# Tuning a minibinder against ferrous iron transport protein A

The binder covers a strand near the C-terminus of ferrous iron transport protein A, from the Terrabacteria group, and reaches into neighbouring loops. All structures and binding verdicts here come from computation, not experiment.

Target sequence: MKGDRVEIVIDAGGSPRTYEIRATRAGRRVEVTTGRGLVEVTEVTRSGSPVRTARFMSSRILALVEHPADEAV

Starting binder, 90 residues: HPRPLLELTIAYDPRTDEYEFVIRNLDTGVTYYVNPTPRGADILISLVRKARRVIVVNVDLRRRRVLRRREVAPEEAIALLRRIKRRLAQ

In silico complex, binder last:
């Protein structure tokens, strides 16, 4: 999954909380991977090196929103 | 502000009674992966209410195959989602 910005809406026991991971430089991407009850959202360089990773319990996610790159026109 | 054309994908596995929900805004490419709970159904309803038209895609979750694809008015999609919400709340 490839996008410039990903929002993660989490069930925080009451009011939902929204977290955001976005590409912070040109040429970087945001990837989402799943496994072992977790969802990982990672900013990666053009070569695929991870810059930062956020991990969320799958059971706590209400919604995940992918915003494609600015060329979505 | 033009109201969007939305694609609502409802994947379902009758063996496990599990759903997966996705809404894609076909005008912008923004994609919502929504948890299959009553609360998630409400999120879908709120998005659909704002649409111009909705393309409903029914998917066999186990086989990952499209079973049917049809364009409907937002009101019809909302009625479908309310029925699914009721099932999820059981």
């Amino acid at each position: 999954m490839k996008g410039d910005r990903v929002e993660i809406v989490i069930d925080a026991g009451g009011s939902p909380r929204t977290y955001e991971i976005r590409a912070t430089r040109a040429g970087r991407r945001v990837e989402v991977t799943t496994g072992r009850g977790l969802v990982e959202v990672t900013e990666v360089t053009r070569s695929g090196s991870p810059v930062r990773t956020a991990r969320f319990m799958s059971s706590r996610i209400l919604a995940l929103v992918e915003h494609p790159a600015d060329e979505a026109v | 502000h033009p109201r969007p054309l939305l694609e609502l994908t409802i994947a379902y596995d009758p063996r496990t009674d599990e759903y997966e929900f996705v809404i894609r805004n076909l005008d912008t490419g923004v994609t919502y992966y929504v948890n299959p709970t009553p609360r998630g159904a409400d999120i879908l309803i709120s998005l659909v209410r704002k649409a111009r038209r909705v393309i409903v895609v029914n998917v066999d979750l186990r086989r990952r195959r499209v079973l049917r694809r049809r364009e409907v008015a937002p009101e019809e999609a909302i009625a479908l989602l309310r029925r699914i919400k009721r099932r999820l709340a059981q």

The binder's third strand and the following loop pair with the target strand: binder Thr31, Tyr33 and Asn35 make backbone hydrogen bonds to target Glu66, Leu64 and Leu62, respectively. The binder's first helix adds contacts through Arg39 and Ile43. Each round mutates the working design, meaning the best binder so far.

## Round 1: G29P and V30E

In the binder's third strand, Gly29 grazes target Glu66 and Pro68, while Val30 rests against target His67. Is the binder weaker or stronger with G29P and V30E?

Much weaker, by prediction, and no reliable pose emerges. Proline may distort the strand, or glutamate may suit the site poorly; their effects cannot be separated here.

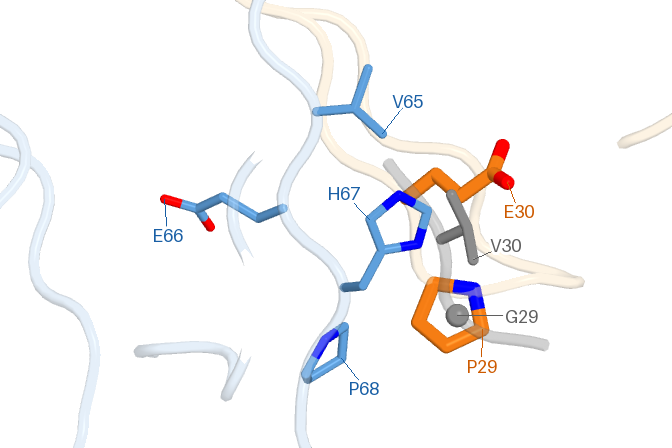
G29P and V30E near target Val65, Glu66, His67 and Pro68, with old side chains gray, new ones orange and target residues blue. Throughout, dashed lines are the polar contacts of just the one model drawn; the text follows the consensus of the predictions, so the two can differ.

## Round 2: Y33F and R39I

Binder Tyr33 touches target Met1, Leu64 and Glu66, hydrogen-bonding to the last. Binder Arg39 forms a salt bridge with target Asp11 and touches Leu62. Would you agree that Y33F with R39I makes a better binder?

No, predicted binding is about equal, and neither is kept. Phe33 retains the backbone bond and packing with Leu64 and Glu66, and Ile39 still meets Leu62. The lost polar contacts appear dispensable in this combination.

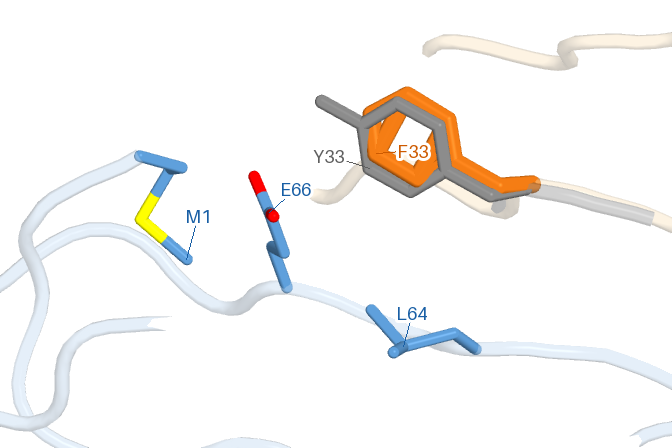
Y33F beside target Met1, Leu64 and Glu66.

## Round 3: R39N

Binder Arg39 reaches from the helix to target Asp11 and Leu62. Does R39N strengthen the binder's hold?

No, predicted binding gets weaker, with no dependable pose. Since isoleucine is tolerated in round 2, the trouble may be that short, polar asparagine neither bridges to Asp11 nor covers Leu62 well.

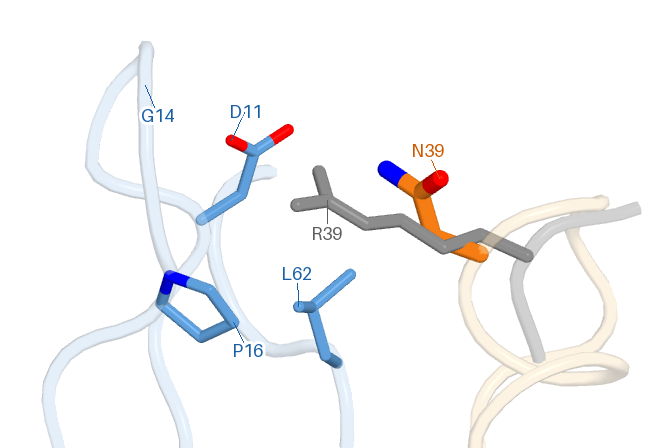
R39N with target Asp11, Gly14, Pro16 and Leu62.

## Round 4: Y32L

Binder Tyr32, in the pairing strand, lies against target Val65. Would Y32L count as an affinity-maturing mutation?

No, it sharply erodes predicted affinity. The binder's placement becomes uncertain, leaving no contacts to explain the loss, but hydrophobicity alone seems insufficient here.

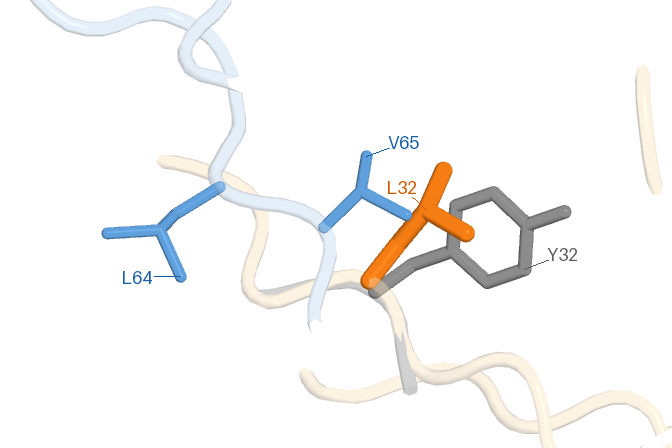
Y32L beside target Leu64 and Val65.

## Round 5: Y32I

Y32I replaces the same binder tyrosine over target Val65 with an isomer of leucine. How would you characterise its effect?

Neutral: predicted binding is essentially unaltered, so tyrosine stays. Ile32 preserves the Val65 contact. Isoleucine branches at its beta carbon and favours strands, as aromatic residues do, which may explain why it fares better than leucine.

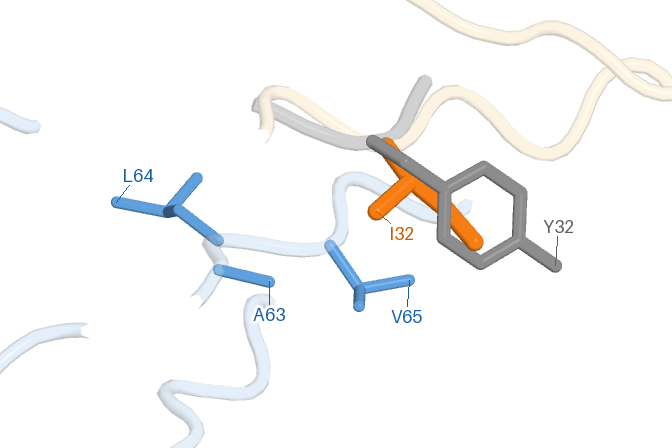
Y32I beside target Ala63, Leu64 and Val65.

## Round 6: P2R and Y33H

Binder Pro2 sits in a loop without lasting target contact, while Tyr33 meets target Met1, Leu64 and Glu66. What happens to affinity with P2R and Y33H?

Predicted affinity holds steady, and the pair is not adopted. Arg2 finds no stable partner. His33 keeps the backbone bond and the Glu66 contacts, apparently enough despite losing packing with Met1 and Leu64. Binder Asn35 also loses its hydrogen bond to the backbone of target Ile61.

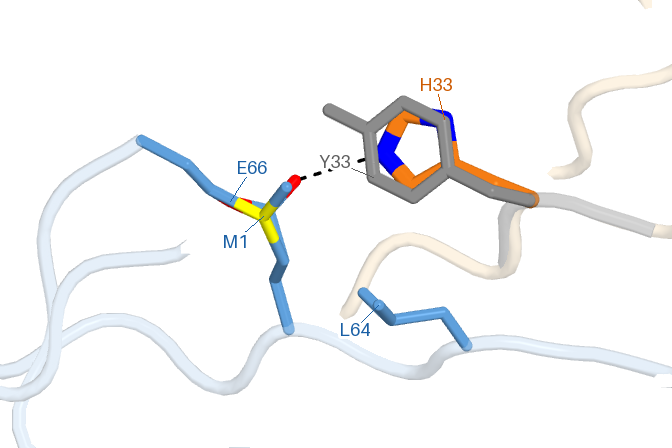
Y33H with target Met1, Leu64 and Glu66.

## Round 7: R63T and R68S

Binder Arg63, in a loop, and Arg68, in the fifth strand, have no consistent target partners. Is the binder weaker or stronger with R63T and R68S?

Neither, by prediction, so both arginines stay. The replacements do not engage the target either, which probably explains the flat result.

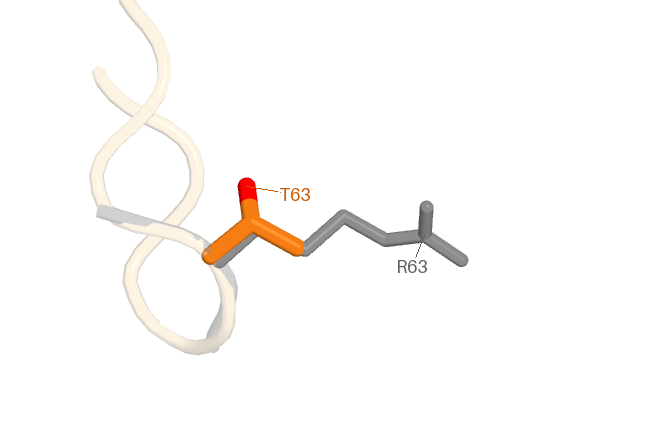
R63T, with the old binder overlaid on the new pose and no target residue close enough to draw.

## Round 8: Y32W and Y33H

Binder Tyr32 touches target Val65, and its neighbour Tyr33 touches target Met1, Leu64 and Glu66. Would you agree that Y32W with Y33H gives a better binder?

Yes, it is predicted to bind better, and both mutations enter the working design. Trp32 spans target Ala63 as well as Val65, while His33 keeps hydrogen bonds to Glu66 and the Leu64 backbone. Given round 6, the broader tryptophan ring is a plausible source of the gain, though it is not tested alone.

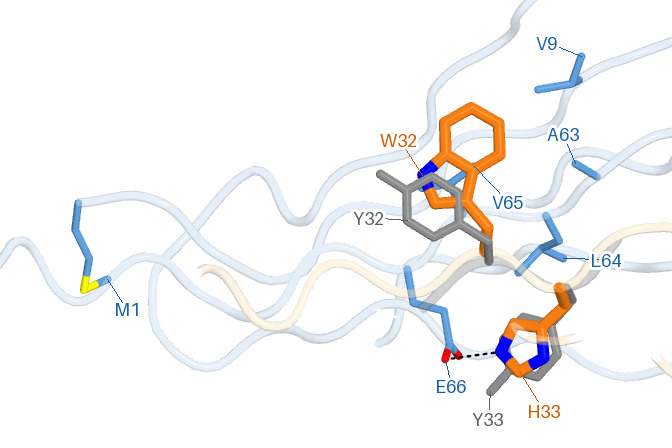
Y32W and Y33H with target Met1, Val9 and Ala63 through Glu66.

## Round 9: G29R and V30Q

Binder Gly29 only brushes target Glu66 and Pro68, and Val30 contacts target His67. Do G29R and V30Q tighten the binder's hold?

No, predicted binding gets far weaker. Yet Arg29 now lies against Pro68, and Gln30 touches target Val65 as well as His67. These added contacts do not explain the loss: touching more of the target need not help.

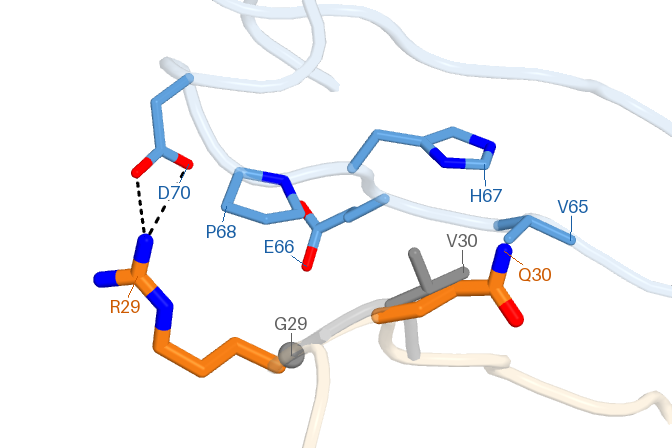
G29R and V30Q near target Val65 through Pro68 and Asp70.

## Round 10: V30I and I43G

Binder Val30 meets target His67, while Ile43 on the binder's helix leans on target Leu62. Would V30I with I43G mature affinity?

No, predicted affinity erodes severely, and no trustworthy pose remains. Glycine removes the side chain that meets Leu62 and tends to destabilise helices, making it a likely cause, although the bulkier Ile30 may contribute.

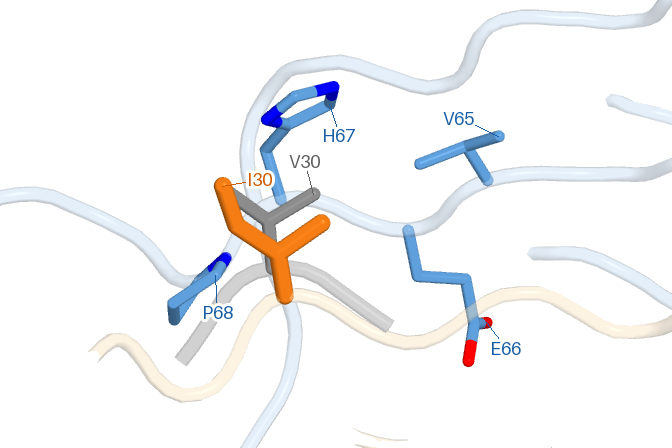
V30I near target Val65, Glu66, His67 and Pro68.

## Round 11: R39K

In the working design, binder Arg39 pairs with target Asp11, touches Leu62 and also hydrogen-bonds to the backbone of target Gly14. How would you describe the effect of R39K?

Neutral: modelled binding hardly changes, and arginine stays. Lys39 keeps the salt bridge and the Leu62 contact but loses the Gly14 bond, suggesting that this bond adds little.

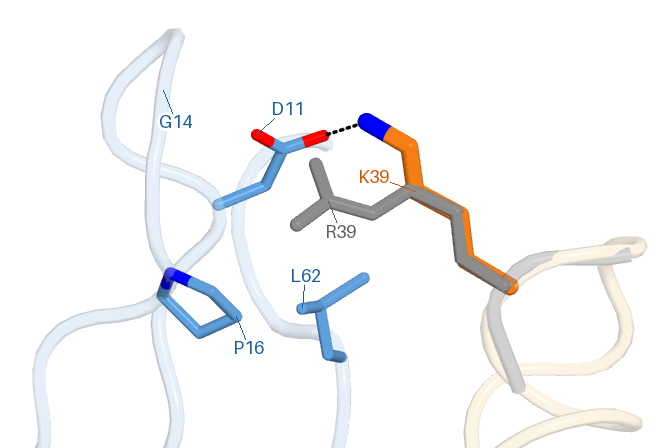
R39K with target Asp11, Gly14, Pro16 and Leu62.

## Round 12: T31Y and W32I

Binder Thr31 pairs with the backbone of target Glu66, and Trp32 covers target Ala63 and Val65. What happens to affinity when T31Y and W32I are introduced?

Predicted affinity falls. Tyr31 keeps the backbone bond, but Ile32 reaches only Val65. Uncovering Ala63 is a plausible cost, though replacing the strand-favouring threonine could matter too.

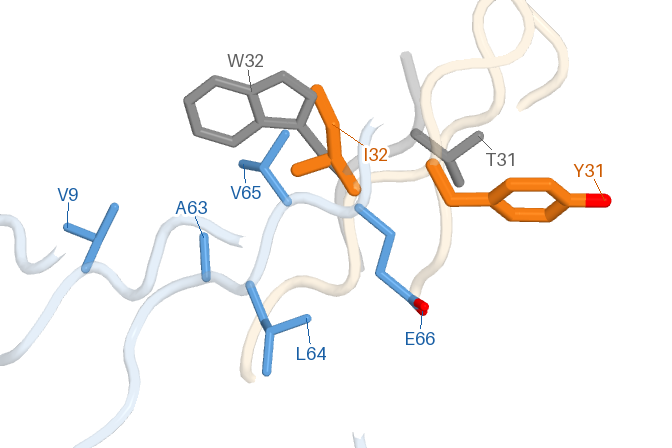
T31Y and W32I with target Val9 and Ala63 through Glu66.

## Round 13: R63T

R63T now comes alone, at a binder loop arginine with no persistent target contact. Is the binder weaker or stronger?

Neither, according to the prediction, and the working design stands. Thr63 likewise makes no lasting contact, in keeping with round 7.

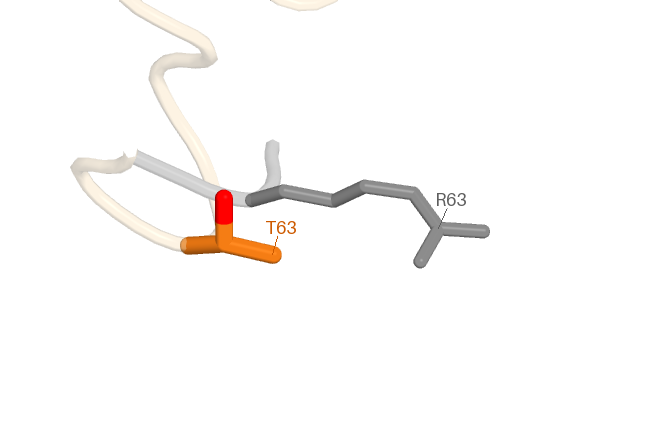
R63T, with no target residue near enough to be shown.

## Round 14: V30E and H33Y

Binder Val30 rests on target His67, and His33 hydrogen-bonds to target Glu66 and the Leu64 backbone. Would you agree that V30E with H33Y improves the binder?

No, it is predicted to bind worse. Glu30 touches target Val65 and His67 but brings its negative charge near target Glu7. Tyr33 keeps the backbone bond and lies against Leu64 and Glu66, without hydrogen-bonding to the latter. Charge repulsion would also fit round 1, but the missing bond may share the blame.

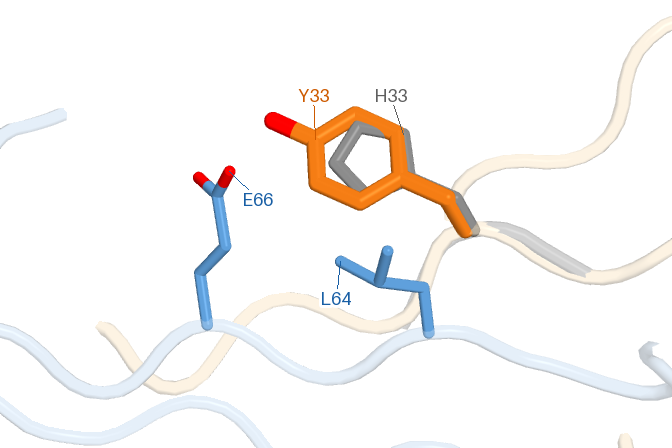
H33Y beside target Leu64 and Glu66.

## Round 15: N35S

Binder Asn35, in the loop after the pairing strand, sits against target Leu62 and shares a backbone hydrogen bond with it. Does N35S strengthen the binder's hold?

Yes, it strengthens predicted binding and joins the working design. Ser35 makes the same contacts, so they do not account for the gain. The smaller side chain may let the loop settle more comfortably.

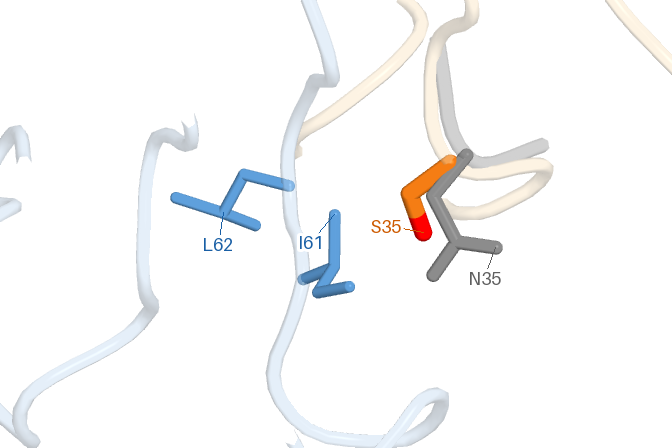
N35S beside target Ile61 and Leu62.

## Round 16: T31F

Binder Thr31 holds target Glu66 through a backbone hydrogen bond. Would T31F be considered affinity-maturing?

No, it greatly erodes predicted affinity. Phe31 keeps the bond and presses against Glu66, while binder His33 loses its own packing there. The ring may disturb a better partner for that glutamate. The loss in round 12 also involves an aromatic residue at this position.

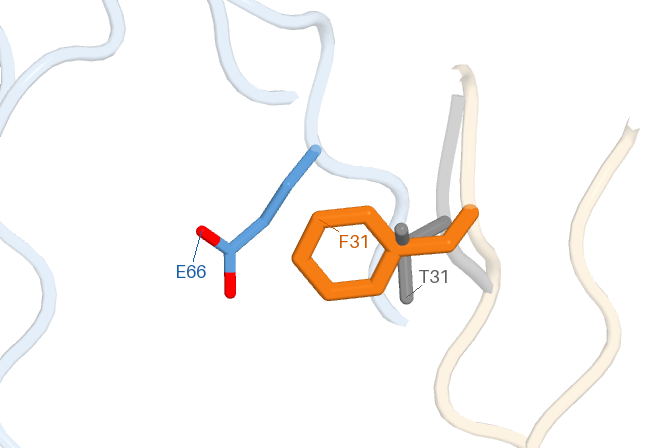
T31F beside target Glu66.

## Round 17: H33L and R39V

Binder His33 touches and hydrogen-bonds to target Leu64 and Glu66, while Arg39 engages target Asp11, Gly14 and Leu62. How would you characterise H33L with R39V?

Strongly unfavourable: predicted binding suffers badly. Leu33 keeps the backbone bond and touches Glu66, and Val39 meets only Leu62. The side-chain polar contacts vanish, but round 2 tolerates a similar loss. Losing the ring at position 33 or shortening residue 39 further may therefore matter more.

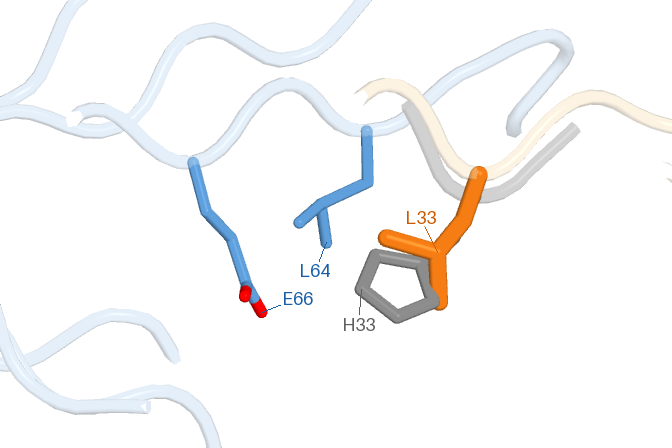
H33L beside target Leu64 and Glu66.

## Round 18: I43W

Binder Ile43 projects from the helix onto target Leu62. What happens to affinity with I43W?

Predicted affinity falls steeply, and the binder cannot be placed reliably. Tryptophan is probably too bulky for the space between the helix and the target strand.

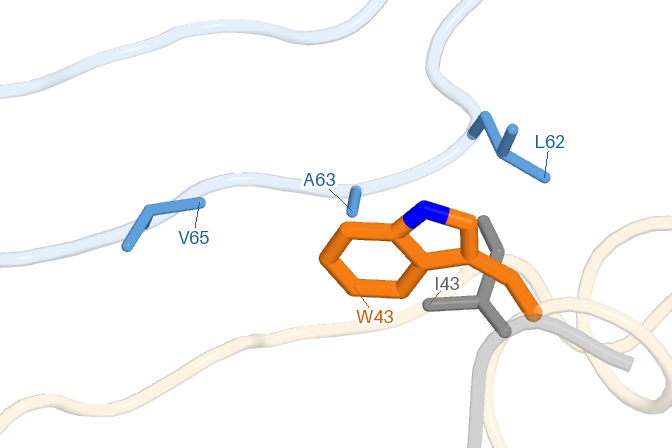
I43W near target Leu62, Ala63 and Val65.

## Round 19: I43V

I43V trims one carbon from the binder isoleucine that rests on target Leu62. Is the binder weaker or stronger?

Neither, in the prediction, so isoleucine stays. Val43 still touches Leu62, although binder Arg39 no longer does. A compact, branched hydrophobic side chain appears sufficient here.

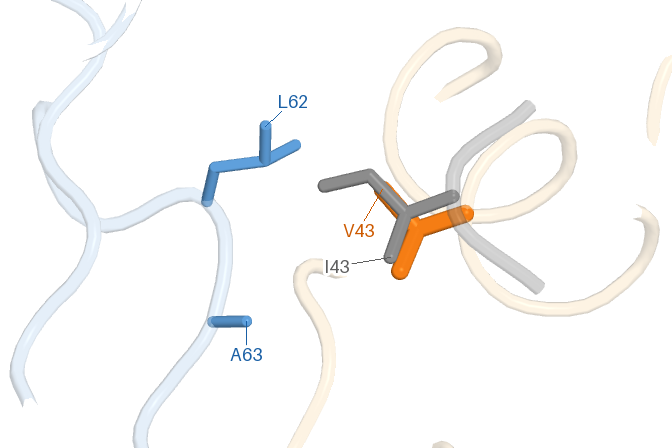
I43V beside target Leu62 and Ala63.

## The resulting design

The overall best is the working design from round 15, carrying Y32W, Y33H and N35S. It is predicted to bind far better than the starting binder, and its interface is modelled with confidence.

Final sequence: HPRPLLELTIAYDPRTDEYEFVIRNLDTGVTWHVSPTPRGADILISLVRKARRVIVVNVDLRRRRVLRRREVAPEEAIALLRRIKRRLAQ

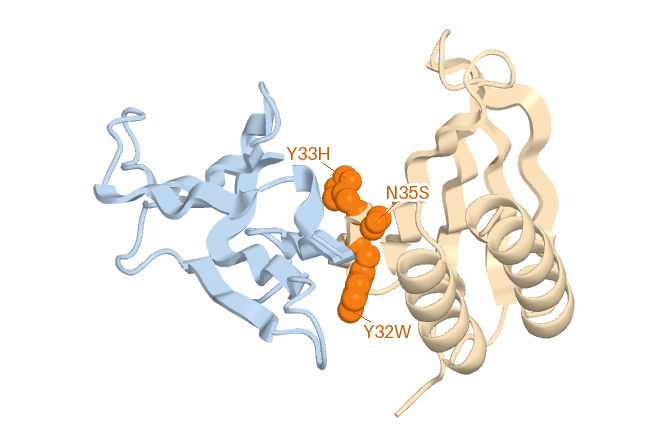
The whole final complex, with the target pale blue, the binder pale orange and side chains that differ from the start as orange spheres.

## What this target wants from a binder

The predictions favour backbone pairing of binder positions 31, 33 and 35 with target Glu66, Leu64 and Leu62. Along this stretch, they prefer tryptophan at 32, covering target Ala63 and Val65, together with histidine at 33, a ring that can hydrogen-bond to Glu66. Small side chains suit the flanks: threonine over an aromatic at 31, and serine over asparagine at 35. Gly29 and Val30, by target Pro68 and His67, seem best retained, though they are changed only in paired mutations.

On the binder's helix, the predictions favour covering target Leu62. Isoleucine or valine suits position 43. Arginine or lysine at 39 also reaches target Asp11, although isoleucine is tolerated there alongside Y33F.

The predictions argue against leucine at 32, phenylalanine at 31, asparagine at 39 and tryptophan at 43. Paired mutations also cast doubt on glycine at 43, leucine at 33 combined with valine at 39, and a negative charge at 30, close to target Glu7.